# Editing a minibinder against an Rrf2 family regulator

The target was an Rrf2 family transcriptional regulator from Erysipelothrix sp., possibly a single domain of it.

Target sequence: MKLSSKTRYGLACCLYLATTHEKVAVQQLSKDLELSPLYLQQVMSALKNGQIVNSTKGSSGGYELAREASEITLYDCLFTLEPSLFDTTESATNNPDYQYILDKHVFTPLKTNLEESTKSLTLAQLSTKLKEHQSEALMFYI

Starting binder: HFPSRAEKRVAIRQEFEEEIKEVRPIARAEAVEAGTGQTPEELEAEFQEIVEEFIDSYADVIEGAEAAAQ

Here is the predicted structure of the unmutated complex.
């Protein structure tokens, strides 16, 4: 499975916002994530349109999560950034019996499993996993 | 003595001219793949709004830094 650049960078932005707990300007996101600031503006616009983030104008403005990180699932982010992942309308054949079997036993179960796994994981949980990972790395050097 | 906001916006657009050229086809391709049903004109207008918001955000950061320096 290969996710688009918009999706990969969008998920990085979501994790960043879930971890910082503050409004962040796209310029700071660009610096910390080492990504193109204009492309991040595109990504943030997509996240705003999907109601994952809110923006505030002005010199003290920026982007923040639209709701608590514990209320935003990986499914919510992926549905906004790469909705085609959840489109199970896969045309494999014009033969209706073969298509029915593939839909029932392959395409629908794959979609259902993806939906279930992504709905069970929140941005808050990802932020916790990041902090745990960073703590483990730091303890190695103490 | 700092440039006006209008002068800043021109300078920012010039600084990012090549990046704007690079991102436009990527943004267009991604929007078409998403299948939102927007016309080419609507997609271009949306992209130009994003560019204007980017330039404004950048100008805001510069003006904030200028205020702190005074």
């Amino acid at each position: 499975m290969k996710l688009s650049s918009k999706t990969r960078y969008g998920l990085a932005c979501c994790l960043y916002l879930a971890t910082t707990h503050e409004k962040v300007a796209v310029q700071q996101l660009s610096k910390d994530l080492e990504l193109s600031p204009l492309y991040l503006q595109q990504v943030m616009s997509a996240l705003k349109n999907g109601q994952i983030v809110n923006s505030t104008k002005g010199s003290s403005g920026g982007y923040e999560l639209a709701r608590e990180a514990s209320e935003i699932t990986l499914y919510d982010c992926l549905f906004t950034l790469e909705p085609s992942l959840f489109d199970t309308t896969e045309s494999a054949t014009n033969n209706p019996d073969y298509q029915y079997i593939l839909d029932k036993h392959v395409f629908t179960p794959l979609k259902t499993n993806l939906e279930e796994s992504t709905k069970s994981l929140t941005l808050a949980q990802l932020s916790t996993k990041l902090k745990e990972h960073q703590s483990e790395a730091l303890m190695f050097y103490i | 003595h700092f440039p006006s906001r209008a002068e800043k916006r021109v300078a920012i657009r010039q600084e990012f001219e090549e990046e704007i050229k690079e991102v436009r086809p990527i943004a267009r391709a991604e929007a078409v793949e998403a299948g939102t049903g927007q016309t080419p004109e609507e997609l271009e207008a949306e992209f130009q709004e994003i560019v204007e918001e980017f330039i404004d955000s950048y100008a805001d950061v510069i003006e904030g830094a200028e205020a702190a320096a005074q």

Every structure and every effect on binding here was a computational prediction about the interface, and none was measured.

Round 1. The first edits to the binder were P25K+Y58E. P25, in helix 1, had no steady target contact, while Y58, in helix 2, rested against target Q27. The pair was predicted to bind better and became the reference. E58 stayed against Q27 and added a hydrogen bond, plausibly because a carboxylate readily accepts one from an amide. K25 made no steady contact, but removing proline may have steadied the helix, so either edit could have contributed.

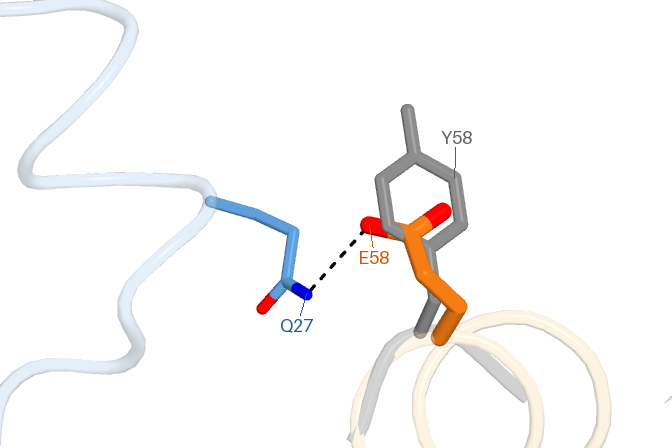
Binder edit Y58E beside target Q27, with the old side chain gray, the new one orange and the target blue. Only one of the repeated predictions is pictured each time, with dashes for its possible hydrogen bonds; a bond that most other predictions lack is treated as absent in the text.

Round 2. S4T+F16Y changed a binder loop serine with no steady target contact and a helix 1 phenylalanine lying against target P37. The design ranked about the same, and the reference stood. T4 remained uninvolved and Y16 still met P37, suggesting that either aromatic ring could serve there.

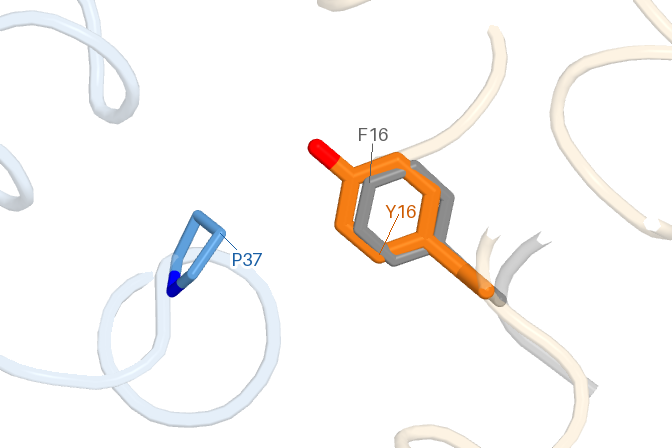
Binder edit F16Y beside target P37.

Round 3. Q14E+I62Q altered one residue in each binder helix, neither in steady contact with the target. Predicted binding was essentially unchanged, and the edits were not kept. Neither new side chain engaged the target, which probably explained why the added charge and polarity mattered little.

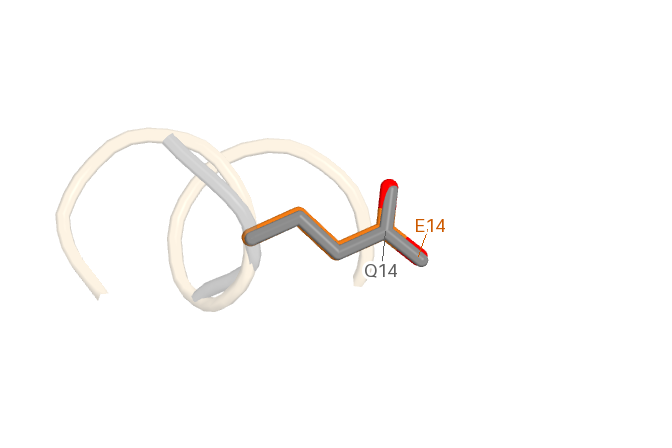
Binder edit Q14E, with no target residue near enough to draw.

Round 4. F54Y+G64L fell in helix 2, where F54 nestled among target P37, L38 and Q41, and G64 grazed target S59. The predicted effect was strongly negative. Y54 kept those partners and added target V26, L64 settled against S59, and binder E53 formed a salt bridge with target K48. These added contacts did not explain the loss. A hydroxyl in a partly nonpolar site, or bulk in place of glycine, may have been costly.

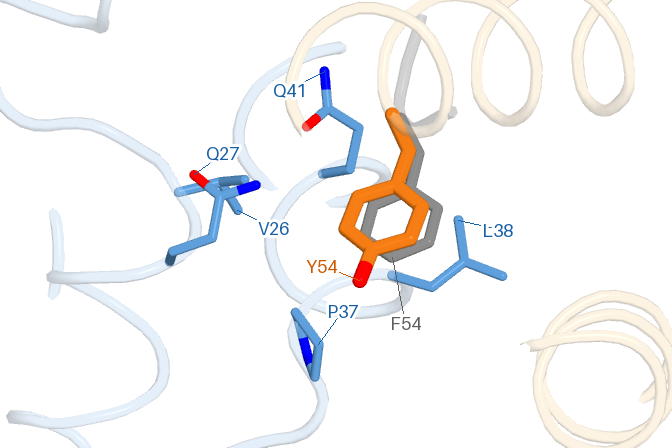
Binder edit F54Y among target V26, Q27, P37, L38 and Q41.

Round 5. A27R+S57N replaced a helix 1 alanine that brushed target Q42 and a helix 2 serine hydrogen-bonded to target Q27. This design ranked worse. Binder R27 hydrogen-bonded to Q42, N57 bonded to target Q41 instead of Q27, and binder E53 paired with target K48. However, binder I26 lost its packing against target Y39, as did E58 and V61 against Q27. The longer side chains may have made their bonds at the expense of the surrounding fit.

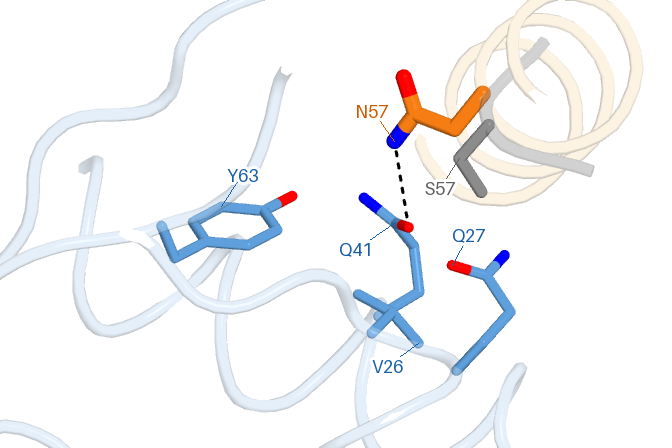
Binder edit S57N with target V26, Q27, Q41 and Y63.

Round 6. Next came I26S+E53D. Binder I26, in helix 1, leaned on target Y39, and E53, in helix 2, only skimmed target Q41 and Y63. The result was a large predicted loss. S26 hardly reached Y39, while D53 made a salt bridge with target K57. One reading was that the new charge pair could not compensate for lost hydrophobic cover on the tyrosine ring.

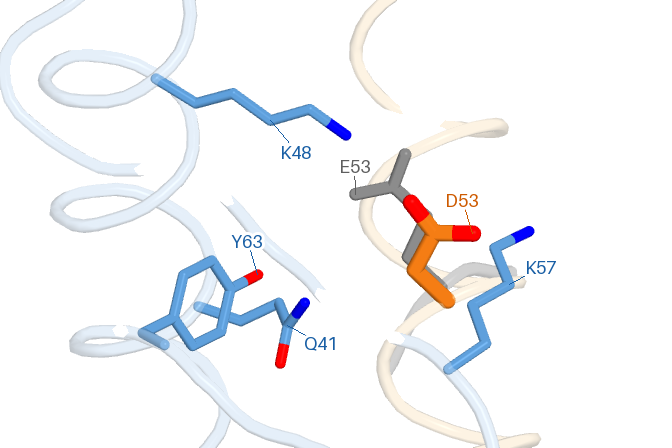
Binder edit E53D with target Q41, K48, K57 and Y63.

Round 7. I50H+V51W changed neighbors in helix 2. I50 lay across target Q41, Q42 and S45, and V51 lightly touched target L38. The pair was predicted to bind far worse. The binder could not be placed reliably, so no new contacts could be read. Two rings may have been too bulky where these helices met.

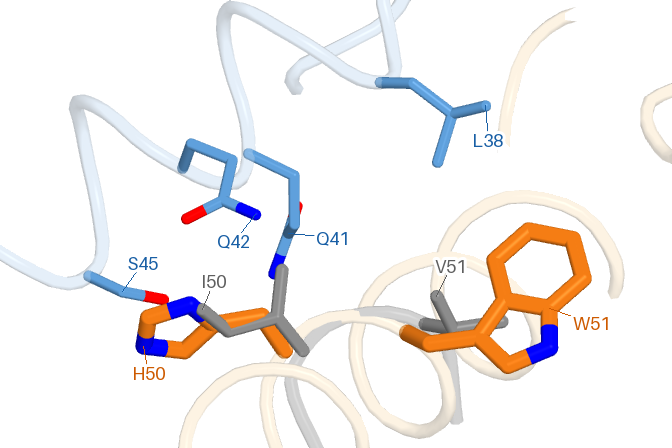
Binder edits I50H+V51W with target L38, Q41, Q42 and S45.

Round 8. E30H+E58R replaced two binder glutamates: E30, in helix 1, hydrogen-bonded to target Y39, and E58 to target Q27. The design ranked far worse. Its position on the target was uncertain, leaving no contacts to explain the drop. Removing two carboxylate acceptors and shifting the charge were both possible causes.

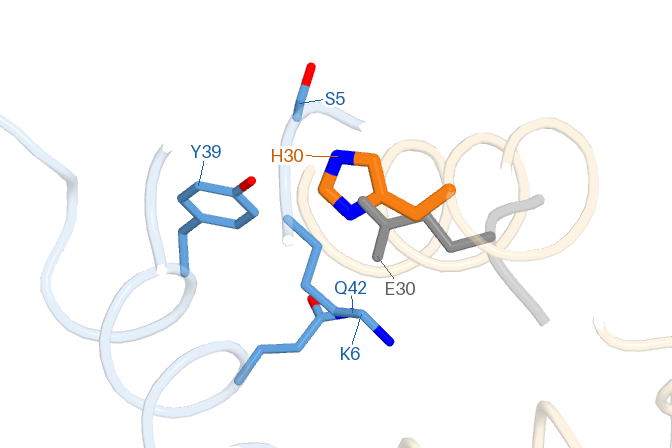
Binder edit E30H with target S5, K6, Y39 and Q42.

Round 9. I26G+F54L shrank the binder isoleucine against target Y39 and the phenylalanine against target P37, L38 and Q41. The predicted effect was negative. L54 retained those partners, and binder E53 gained a hydrogen bond to Q41 and a salt bridge to target K48. G26 made no steady contact, however, and Y39 also lost its packing with binder V23 and its bond to E30. That weakened patch offered a likely reason, though leucine may also have fitted less well.

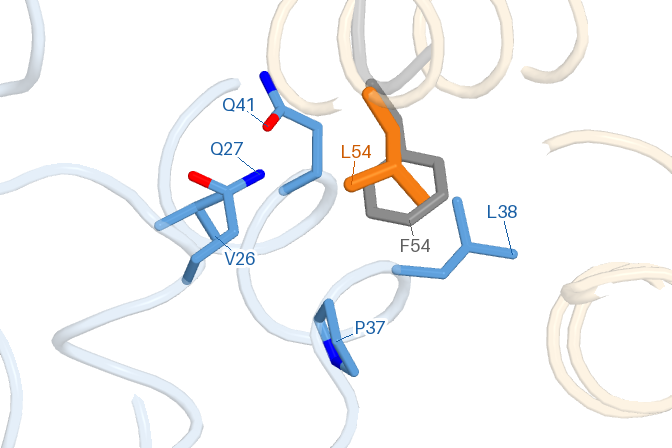
Binder edit F54L among target V26, Q27, P37, L38 and Q41.

Round 10. E30I+E58G returned to the binder glutamates that hydrogen-bonded to target Y39 and Q27. A large predicted loss followed. I30 only grazed target K6 and Y39, and binder G58 scarcely met Q27. Neither replacement could form a side-chain hydrogen bond, which probably mattered, and glycine may also have loosened helix 2.

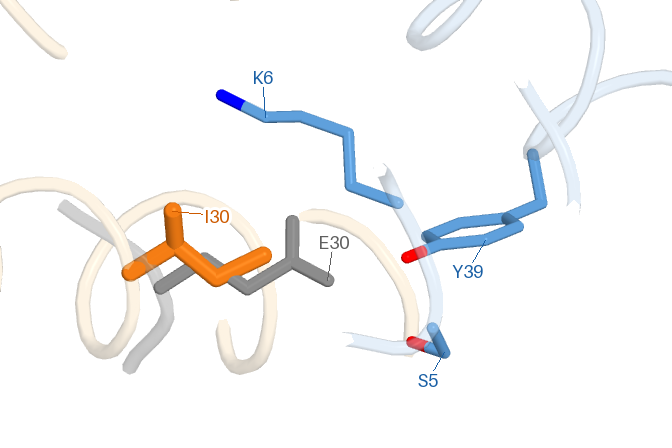
Binder edit E30I with target S5, K6 and Y39.

Round 11. K25P+E58Q restored proline at a binder position without steady target contact and put an amide in place of the carboxylate bonded to target Q27. The design ranked far worse. Q58 lay against Q27 without a hydrogen bond, and Q27 also lost its bond to binder S57 and its packing with V61. Binder E19 and E30 gained packing against target P37 and Y39, respectively. The weakened cluster around Q27, a proline-strained helix, or both could have been responsible.

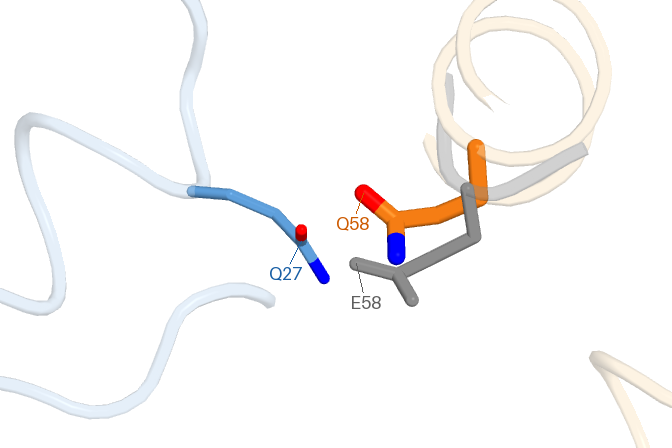
Binder edit E58Q beside target Q27.

Round 12. F16Y+F54V altered two binder phenylalanines that touched target P37, with F54 also meeting L38 and Q41. Binding was predicted to be much worse, and no dependable arrangement of the complex emerged. Since F16Y had been tolerated in round 2, suspicion fell on valine, which is short and a poor helix former, though it was not tested alone.

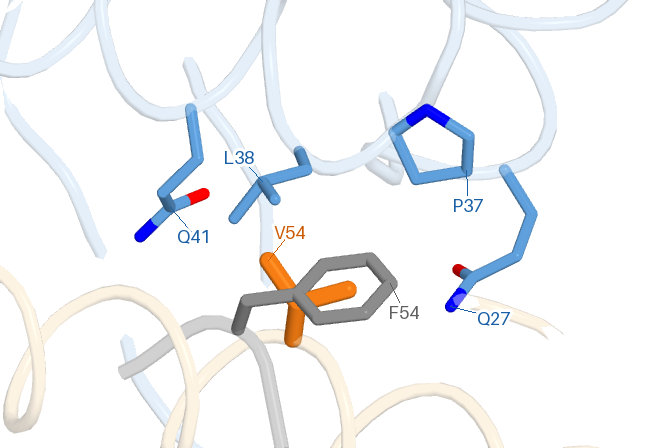
Binder edit F54V with target Q27, P37, L38 and Q41.

Round 13. V23G+V32E fell in helix 1, where V23 sat against target L38 and Y39 and V32 had no steady target contact. The pair brought a predicted gain and became the new reference. The G23 backbone hydrogen-bonded to target Q42, and binder E30 gained packing against Y39, while binder E19 lost its hydrogen bonds to target S36 and the L38 backbone, along with its packing against L38. Removing the valine side chain may have let the helix approach Q42. E32 made no steady contact, but its contribution could not be separated.

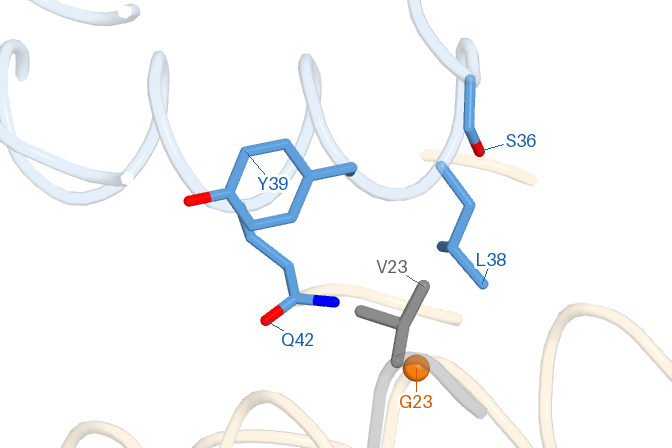
Binder edit V23G with target S36, L38, Y39 and Q42.

Round 14. E19N+F54L changed a binder glutamate that now only brushed target L38, together with the ring against target P37, L38 and Q41. It ranked worse than the new reference. N19 remained marginal and L54 kept the ring's partners. Binder F16, F47 and E53 gained contacts with P37, L38 and Q41, respectively, but G23 lost its backbone bond to target Q42. The interface may have settled into a less favorable position.

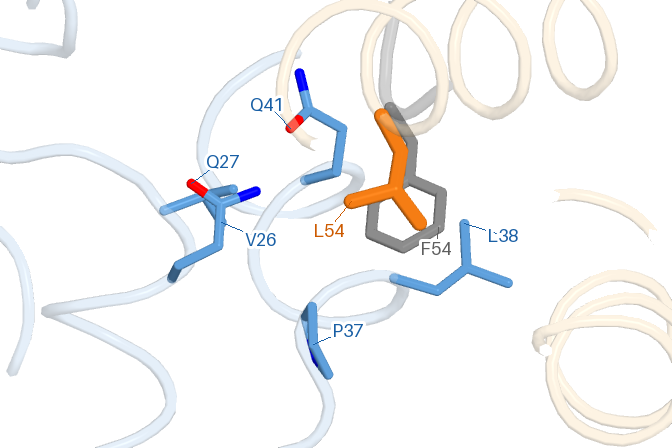
Binder edit F54L with target V26, Q27, P37, L38 and Q41.

Round 15. F47T+F54L replaced two helix 2 rings, F47 against target Q42 and F54 against target P37, L38 and Q41. The predicted loss was large. No trustworthy placement was found, so contacts offered no explanation. Earlier designs carrying F54L had suffered less, hinting that F47T, or losing both rings together, added to the cost.

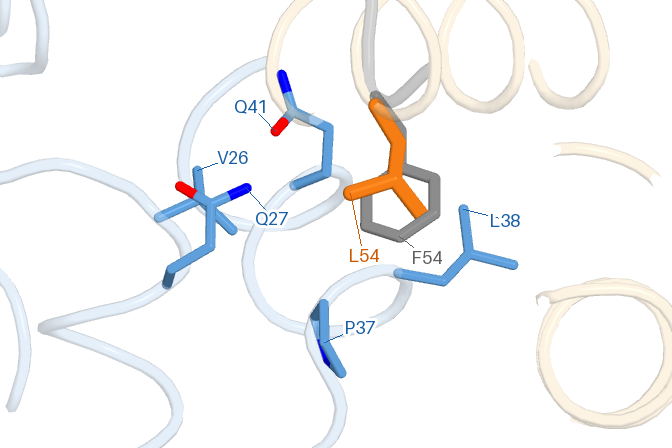
Binder edit F54L near target V26, Q27, P37, L38 and Q41.

Round 16. I20F+F47W enlarged binder I20, in helix 1 against target L38, and F47, against target Q42. The design was predicted to bind worse. Both kept their partners, W47 also reached L38, and binder E53 paired with target K48. Yet G23 lost its bond to Q42, and binder I26 and E30 lost their packing against target Y39. The extra bulk may have propped helix 1 away from the target.

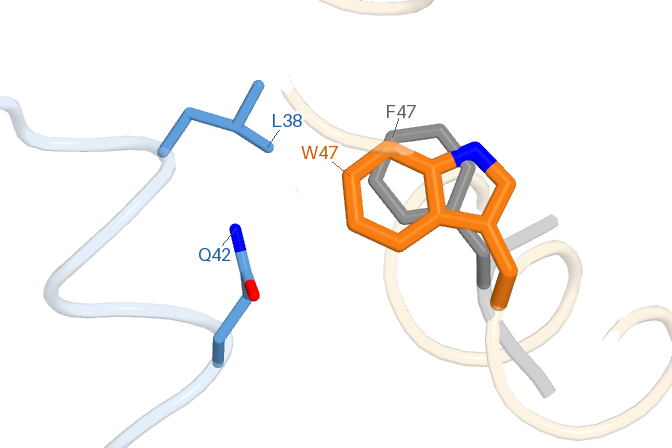
Binder edit F47W beside target L38 and Q42.

The best design overall came from round 13. It carried P25K+Y58E and V23G+V32E, ranked far better than the start, and had a confidently predicted interface.

Final binder: HFPSRAEKRVAIRQEFEEEIKEGRKIARAEAEEAGTGQTPEELEAEFQEIVEEFIDSEADVIEGAEAAAQ

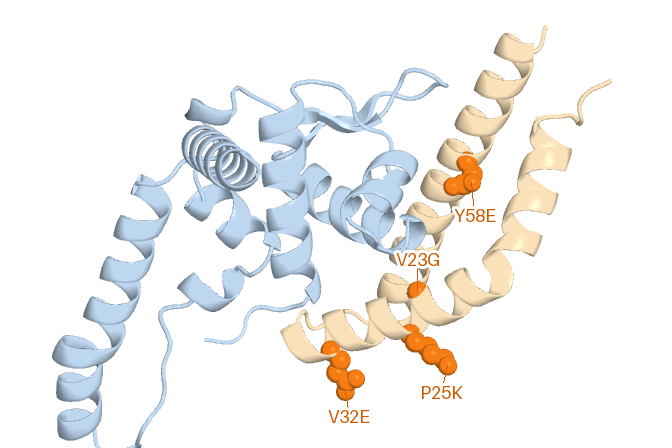
The final complex, with the target pale blue, the binder pale orange and the side chains that differ from the start as orange spheres.

The predictions favored a closely fitted hydrophobic face against the target helix running from P37 through S45. On the binder, I20 met L38, I26 met Y39, F47 and I50 met Q42, and F54 spanned P37, L38 and Q41. Phenylalanine was the favored choice at 54, since every design with tyrosine, leucine or valine there ranked worse. Because edits always came in pairs, such preferences for single positions remained inferences.

Around that face, the predictions favored well-placed hydrogen bonds: glutamate at binder position 30 for target Y39, serine at 57 and glutamate at 58 for target Q27, and glycine at 23, whose backbone reached target Q42. Binder D60, bonded to the backbone of target G58, and V61, against Q27, completed the interface but were never varied. The predictions argued against proline within helix 1, extra bulk at binder positions 20, 47, 50 and 51, and trimming I26 or the helix 2 rings. Extra contacts alone were a poor guide, as the salt bridge to target K48 was gained only in designs predicted to bind worse.